Target, an ABM domain-containing protein from Xenorhabdus: MYQSGYFVTAEIKARDNVNLNIVVKALKSLQEKTLLEPGCEIFSIQQSNENPAIFVMWEKFIDRDALKKHYEYEHTKYYFSLNFTDVVQIFTADTI

Starting antibody Fv: VH: EVTLKESGPALVKPTQTLTLTCTFSGFSIYGKGSGVGWIRQPPGKALEWLANIDGSDKKYYNPSLKNRLTISKDTSKNQVVLTMTNMDPVDTATYYCARKQILILDVWGQGTMVTVSS VL: DIQMTQSPSSLSASVGDRVTITCLASEDIGIFLAWYQQKPGKAPKLLIYAAIARASGVPSRFSGSGSGTDYTLTISSLQPEDFATYYCQQNFDNPLTFGGGTKVEIK

The site paired a strand, running from target Thr85 to Thr92, with a helical face carrying Arg64, Lys68, Tyr71 and Phe80. Heavy-chain CDR-H1 and CDR-H3 lay along the strand, making hydrogen bonds to its backbone, while the light-chain loops covered the helices. Numbering is sequential along each chain. All structures and effects on binding described here were computed by a prediction model, and none was measured at the bench.

## Trial 1: heavy-chain K32R and G33A

With heavy-chain K32R and G33A in CDR-H1, predicted affinity fell sharply. Lys32 had hydrogen-bonded through its backbone to target Thr92 and formed a salt bridge with Asp94, while the binder's Gly33 just grazed that threonine. The variant had no reliable pose, and this trial could not separate the edits.

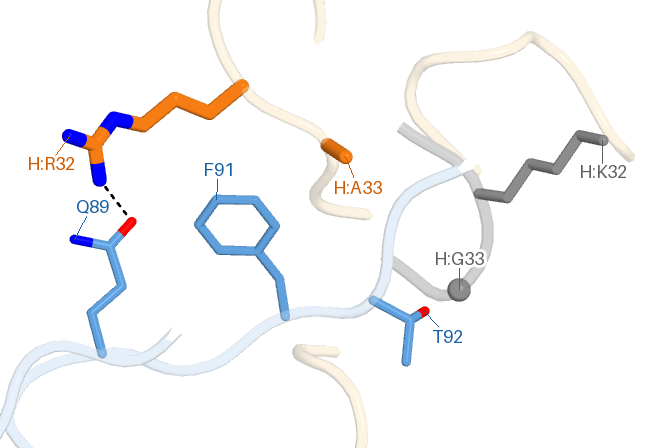
Heavy-chain K32R and G33A near target Gln89, Phe91 and Thr92, with the old binder overlaid on the new pose, old side chains gray, new ones orange and target residues blue. Only one of the repeated predictions is pictured each time, with dashes for its possible hydrogen bonds; some don't hold up in repeat predictions, and the text doesn't count them.

## Trial 2: light-chain F92Y

Light-chain F92Y in CDR-L3 was inferior by the score. Phe92 had rested against target Lys68, its backbone bonding to Arg64. An added hydroxyl may be awkward to accommodate there, but the new pose was too uncertain to tell.

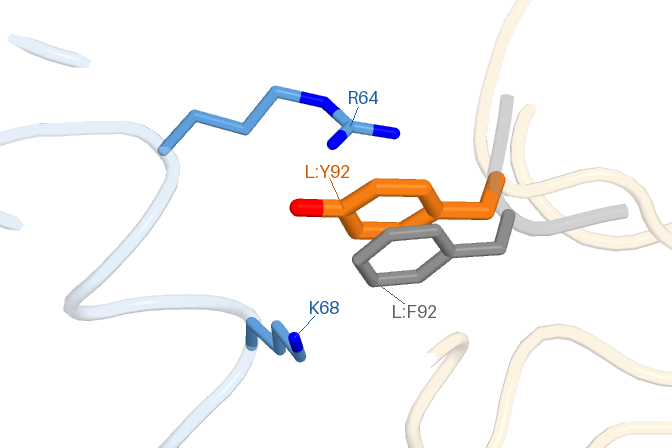
Light-chain F92Y beside target Arg64 and Lys68.

## Trial 3: heavy-chain I102L and light-chain I31T

Heavy-chain I102L and light-chain I31T greatly improved the modelled interface, and both entered the parent sequence. In CDR-H3, Leu102 kept isoleucine's packing on target Val8, Ile90 and Thr92 but gave up Phe91. In CDR-L1, Ile31 had pressed on target Tyr71 and Phe80, whereas Thr31 only brushed Tyr71, Glu72 and Lys77. Leucine's branching may fit the strand better, or threonine may suit its charged surroundings, but the contacts alone did not explain the gain.

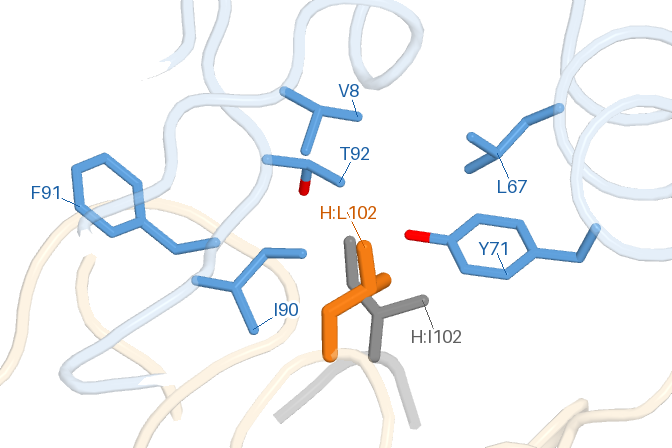
Heavy-chain I102L among target Val8, Ile90, Phe91 and Thr92.

## Trial 4: heavy-chain G33R and light-chain D28K

Combining heavy-chain G33R with light-chain D28K made the modelled interface deteriorate badly, leaving no dependable pose. Asp28 in CDR-L1 had paired with target Lys68, despite lying near Glu72. Reversing its charge could have repelled that lysine, and arginine could have crowded the space around heavy-chain Gly33.

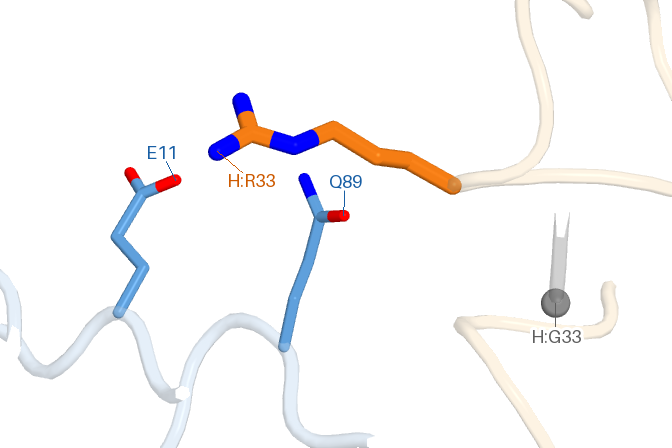
Heavy-chain G33R near target Glu11 and Gln89, with the old binder overlaid on the new pose.

## Trial 5: heavy-chain K32R

With heavy-chain K32R alone, predicted affinity fell. Arginine preserved the bonds to target Thr92 and the salt bridge to Asp94, but no longer packed against the aspartate. Heavy-chain Ser34 gained contact with target Phe91, while heavy-chain Leu102 lost target Val8 and Thr92, suggesting that the bulkier charged group disturbed nearby packing.

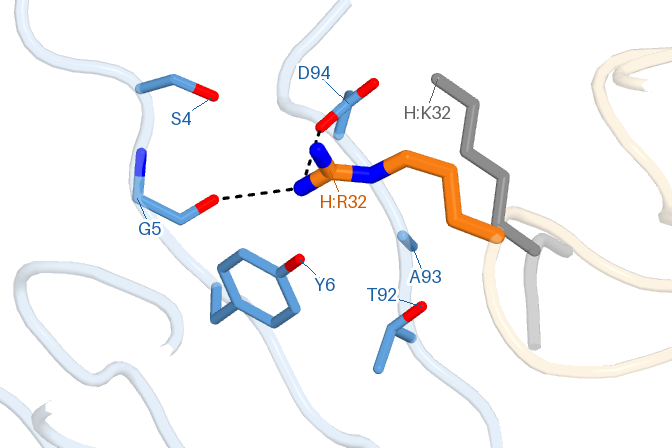
Heavy-chain K32R beside target Tyr6, Thr92 and Asp94.

## Trial 6: heavy-chain S34I and L102F

Heavy-chain S34I with L102F was far inferior by the score. Ser34 in CDR-H1 had skimmed target Ile90 and Phe91, and the binder's Leu102 had also sat against that isoleucine. Enlarging both may have overfilled the space, though no trustworthy pose emerged to show it.

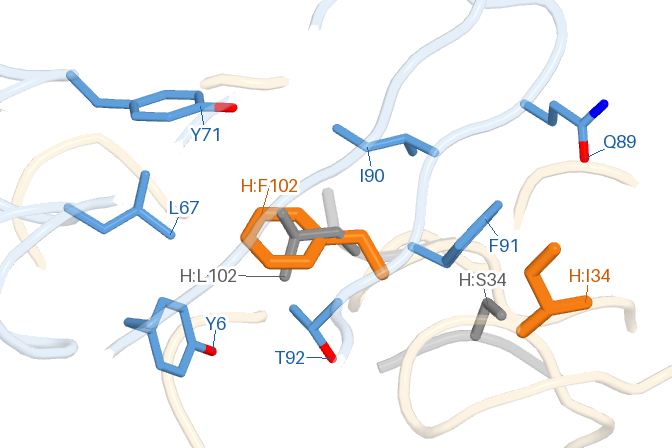
Heavy-chain S34I and L102F around target Ile90, Phe91 and Thr92.

## Trial 7: heavy-chain G33L and light-chain S56Y

After heavy-chain G33L and light-chain S56Y, predicted affinity fell steeply. Both original residues had made only glancing contact, Gly33 with target Thr92, and Ser56 of CDR-L2 with target Arg15 and Asp86. The pose became uncertain, and either larger side chain could have been responsible.

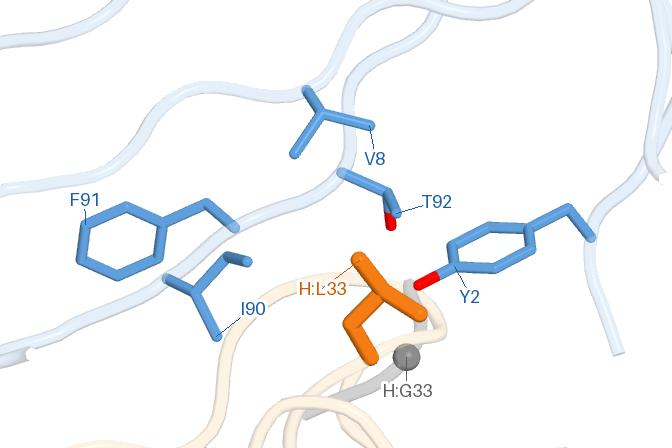
Heavy-chain G33L near target Val8, Ile90, Phe91 and Thr92.

## Trial 8: heavy-chain G33A

Heavy-chain G33A by itself made the modelled interface deteriorate severely. A single added methyl group near target Thr92 left the binder without a convincing placement. Glycine probably allowed a close approach or a backbone conformation that other residues resist, which would fit the arginine and leucine variants too.

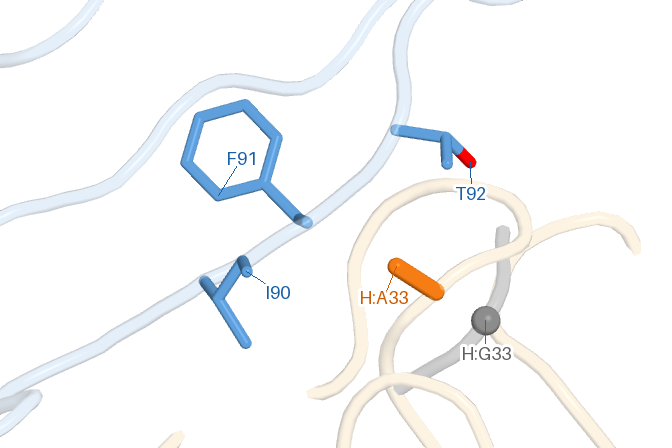
Heavy-chain G33A beside target Ile90, Phe91 and Thr92.

## Trial 9: heavy-chain K32Y and L102I

Heavy-chain K32Y and the reversion L102I proved much inferior by the score. Tyrosine removed the charge that had paired with target Asp94, and isoleucine restored a beta-branched shape where leucine had met target Val8, Ile90 and Thr92. With both changed and no reliable pose, the cause remained open.

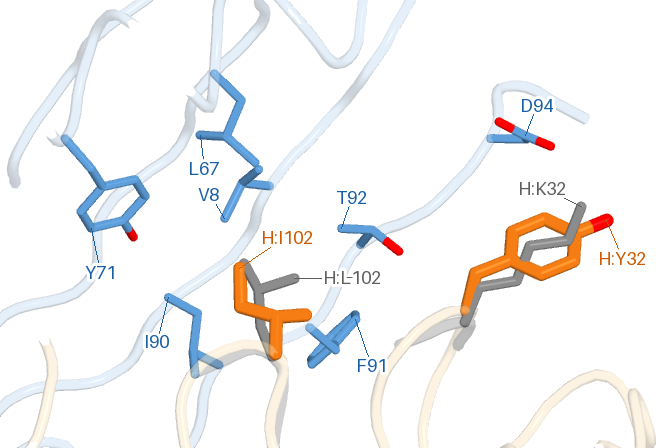
Heavy-chain K32Y and L102I with target Val8, Ile90, Thr92 and Asp94.

## Trial 10: heavy-chain Q101L

Heavy-chain Q101L in CDR-H3 brought a large fall in predicted affinity. Gln101 had lain against target Gln89 and hydrogen-bonded to the backbone of Ile90. A leucine side chain cannot make that bond, which may be why the model found no settled pose.

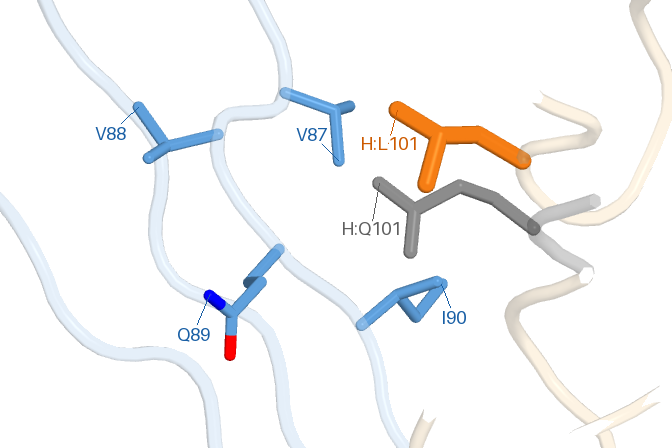
Heavy-chain Q101L along target Val87, Val88, Gln89 and Ile90.

## Trial 11: heavy-chain I104M

With heavy-chain I104M in CDR-H3, predicted affinity rose, and the edit joined the parent sequence. Ile104 had made no consistent target contact, whereas methionine packed on target Val87. Heavy-chain Arg99 also regained its hydrogen bond to the backbone of target Val88. The longer, flexible side chain apparently reached a hydrophobic surface that isoleucine could not.

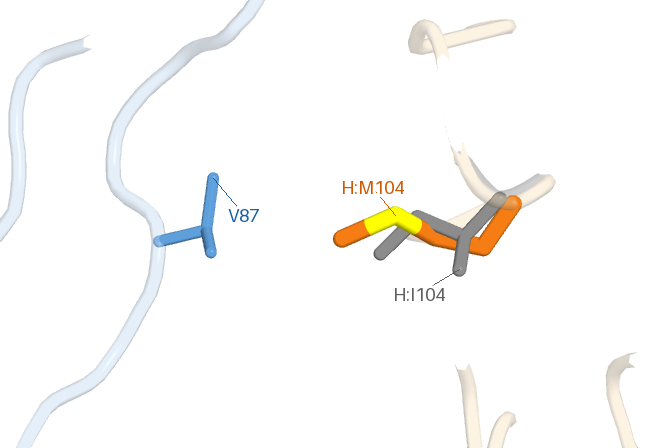
Heavy-chain I104M beside target Val87.

## Trial 12: light-chain D28L and G30Y

Under light-chain D28L and G30Y, the modelled interface deteriorated markedly. Leu28 lost the salt bridge to target Lys68 and found no steady partner. Light-chain Gly30 had lightly touched target Lys68, Tyr71 and Glu72, while its replacement packed on Tyr71 and Phe80. That aromatic contact came in a different binding pose, so it was not simply added to the existing interface.

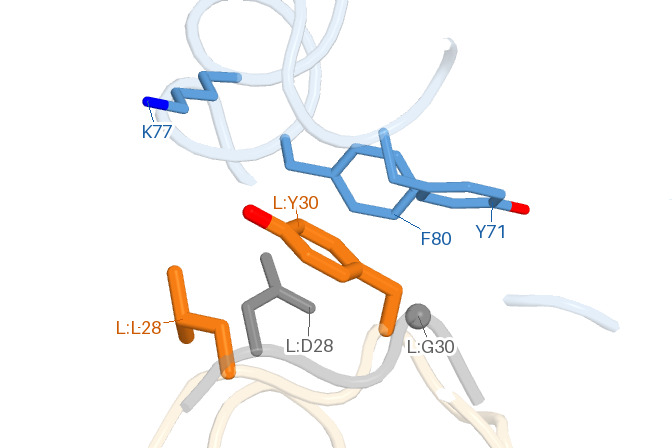
Light-chain D28L and G30Y with target Tyr71, Lys77 and Phe80, the old binder overlaid on the new pose.

## Trial 13: light-chain G30F

Light-chain G30F alone was far inferior by the score and gave no dependable pose. Together with the tyrosine variant, this suggested that the parent arrangement had little room for a ring where CDR-L1 passed the target helix.

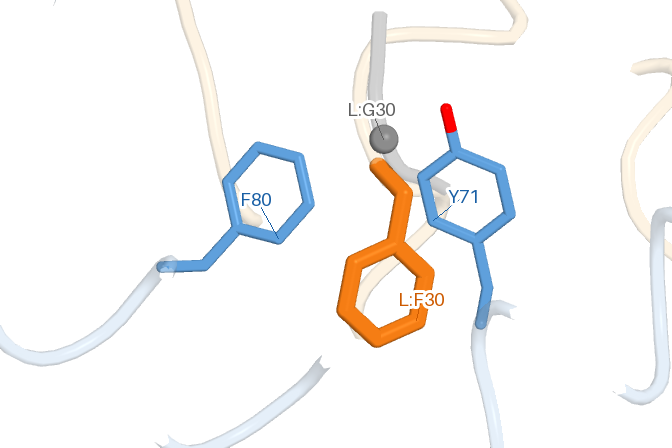
Light-chain G30F near target Tyr71 and Phe80, with the old binder overlaid on the new pose.

## Trial 14: heavy-chain L103F

Heavy-chain L103F in CDR-H3 left predicted affinity essentially unchanged and was not kept. Phenylalanine retained leucine's contact with target Tyr71 and added Ile90, which heavy-chain Gln101 now also packed against and hydrogen-bonded. However, heavy-chain Leu102 lost its backbone bond to target Ile90 and its packing on Thr92, so gains and losses plausibly cancelled.

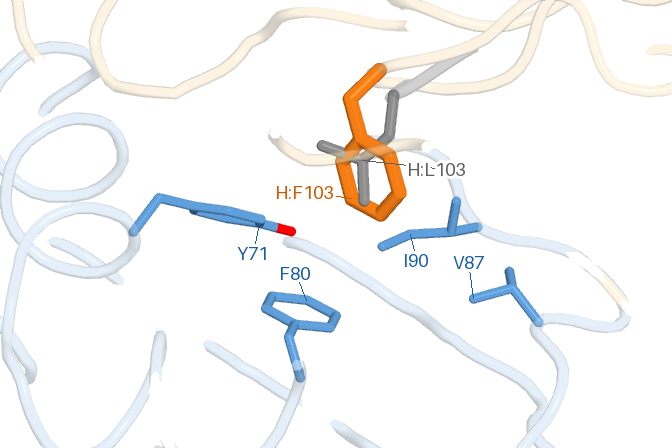
Heavy-chain L103F among target Tyr71, Phe80, Val87 and Ile90.

## Trial 15: heavy-chain K32L and light-chain I52L

With heavy-chain K32L and light-chain I52L, the modelled interface deteriorated. Leu32 traded the bonds to target Thr92 and Asp94 for packing on Phe91, while light-chain Leu52 still met target Lys77 and Phe80. Heavy-chain Tyr30 and Arg99 lost strand contacts, and light-chain Arg54 approached the like-charged target Arg15. These changes seemingly outweighed new packing on target Leu67 and Ile90.

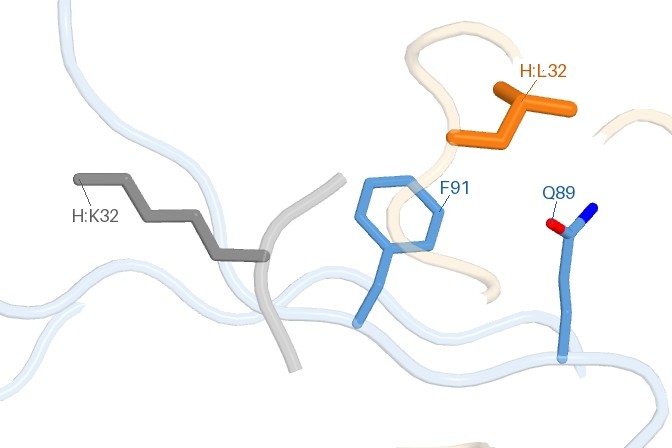
Heavy-chain K32L near target Gln89 and Phe91, with the old binder overlaid on the new pose.

## Trial 16: heavy-chain Q101L and L102Y

When heavy-chain Q101L was paired with L102Y, predicted affinity fell heavily. Leu101 left target Gln89 and merely grazed Val87 and Val88. The binder's Tyr102 added packing on target Leu67 but lost the backbone bond to Ile90, and heavy-chain Arg99 released target Val88. Since Q101L had already been damaging alone, the tyrosine's share was unclear.

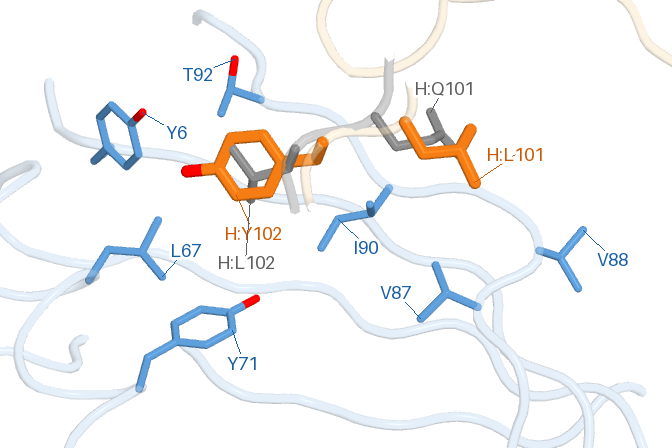
Heavy-chain Q101L and L102Y with target Leu67, Val87, Val88, Ile90 and Thr92.

## Trial 17: heavy-chain K32G and light-chain D93Y

Heavy-chain K32G with light-chain D93Y was about level by the score, so the parent sequence stood. Gly32 gave up target Thr92 and Asp94 and only brushed Phe91, and heavy-chain Tyr30 lost target Gln89. In CDR-L3, Tyr93 exchanged a salt bridge with target Arg64 for a hydrogen bond to Lys68. Light-chain Asp28 and Phe32 gained contacts with target Lys68 and Leu67, respectively, so the helical face may have compensated for the strand.

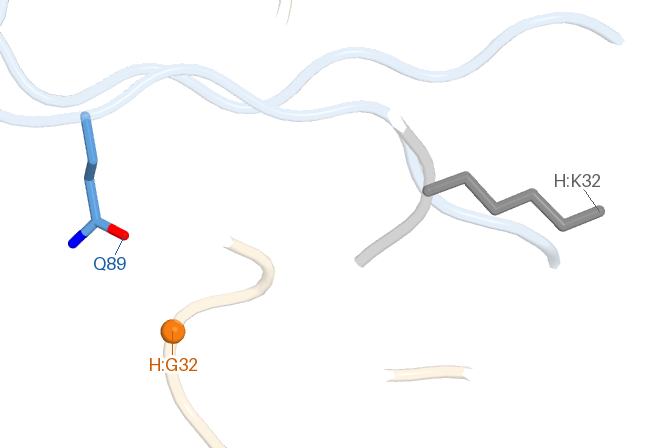
Heavy-chain K32G near target Gln89, with the old binder overlaid on the new pose.

## The final design and what the target wants

The best design carried heavy-chain I102L and I104M with light-chain I31T. It was far superior to the start by the score, although its interface was predicted with only moderate confidence.

Final sequence: VH: EVTLKESGPALVKPTQTLTLTCTFSGFSIYGKGSGVGWIRQPPGKALEWLANIDGSDKKYYNPSLKNRLTISKDTSKNQVVLTMTNMDPVDTATYYCARKQLLMLDVWGQGTMVTVSS VL: DIQMTQSPSSLSASVGDRVTITCLASEDIGTFLAWYQQKPGKAPKLLIYAAIARASGVPSRFSGSGSGTDYTLTISSLQPEDFATYYCQQNFDNPLTFGGGTKVEIK

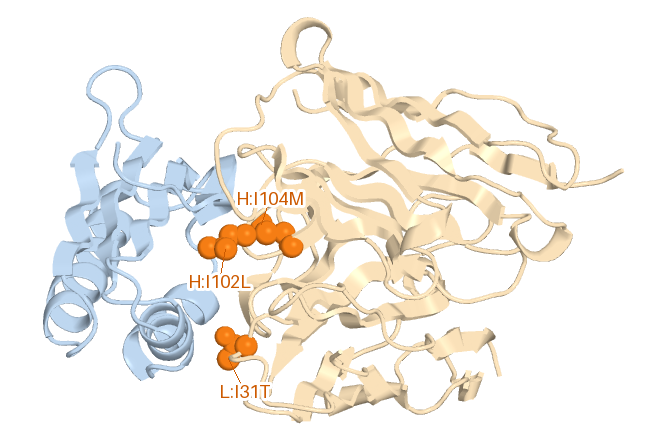
The final complex, with the target pale blue, the binder pale orange and side chains that differ from the start as orange spheres.

Along the target strand, the predictions favored backbone hydrogen bonding flanked by aliphatic packing. In the heavy chain, that meant Arg99 bonding to target Val88, a polar Gln101 against target Gln89, Leu102 on target Ile90 and Thr92, and a flexible Met104 reaching target Val87. Leu102 could be credited only jointly with light-chain Thr31. Heavy-chain position 32 preferred lysine to arginine, though glycine was tolerated alongside light-chain D93Y.

On the helical face, the favored models covered target Tyr71 with light-chain Phe32 and either leucine or phenylalanine at heavy-chain 103. Light-chain Ala50, Ile52 and Ala53 covered target Phe80, and light-chain Phe92, preferred over tyrosine, lay against target Arg64 and Lys68. Light-chain Asp93 and Asp28 supplied the matching negative charges.

The predictions argued most clearly against adding a side chain at heavy-chain Gly33, a ring at light-chain Gly30, or leucine in place of heavy-chain Gln101. At both glycines, light contact with the target was a poor guide to how much bulk the position could accept.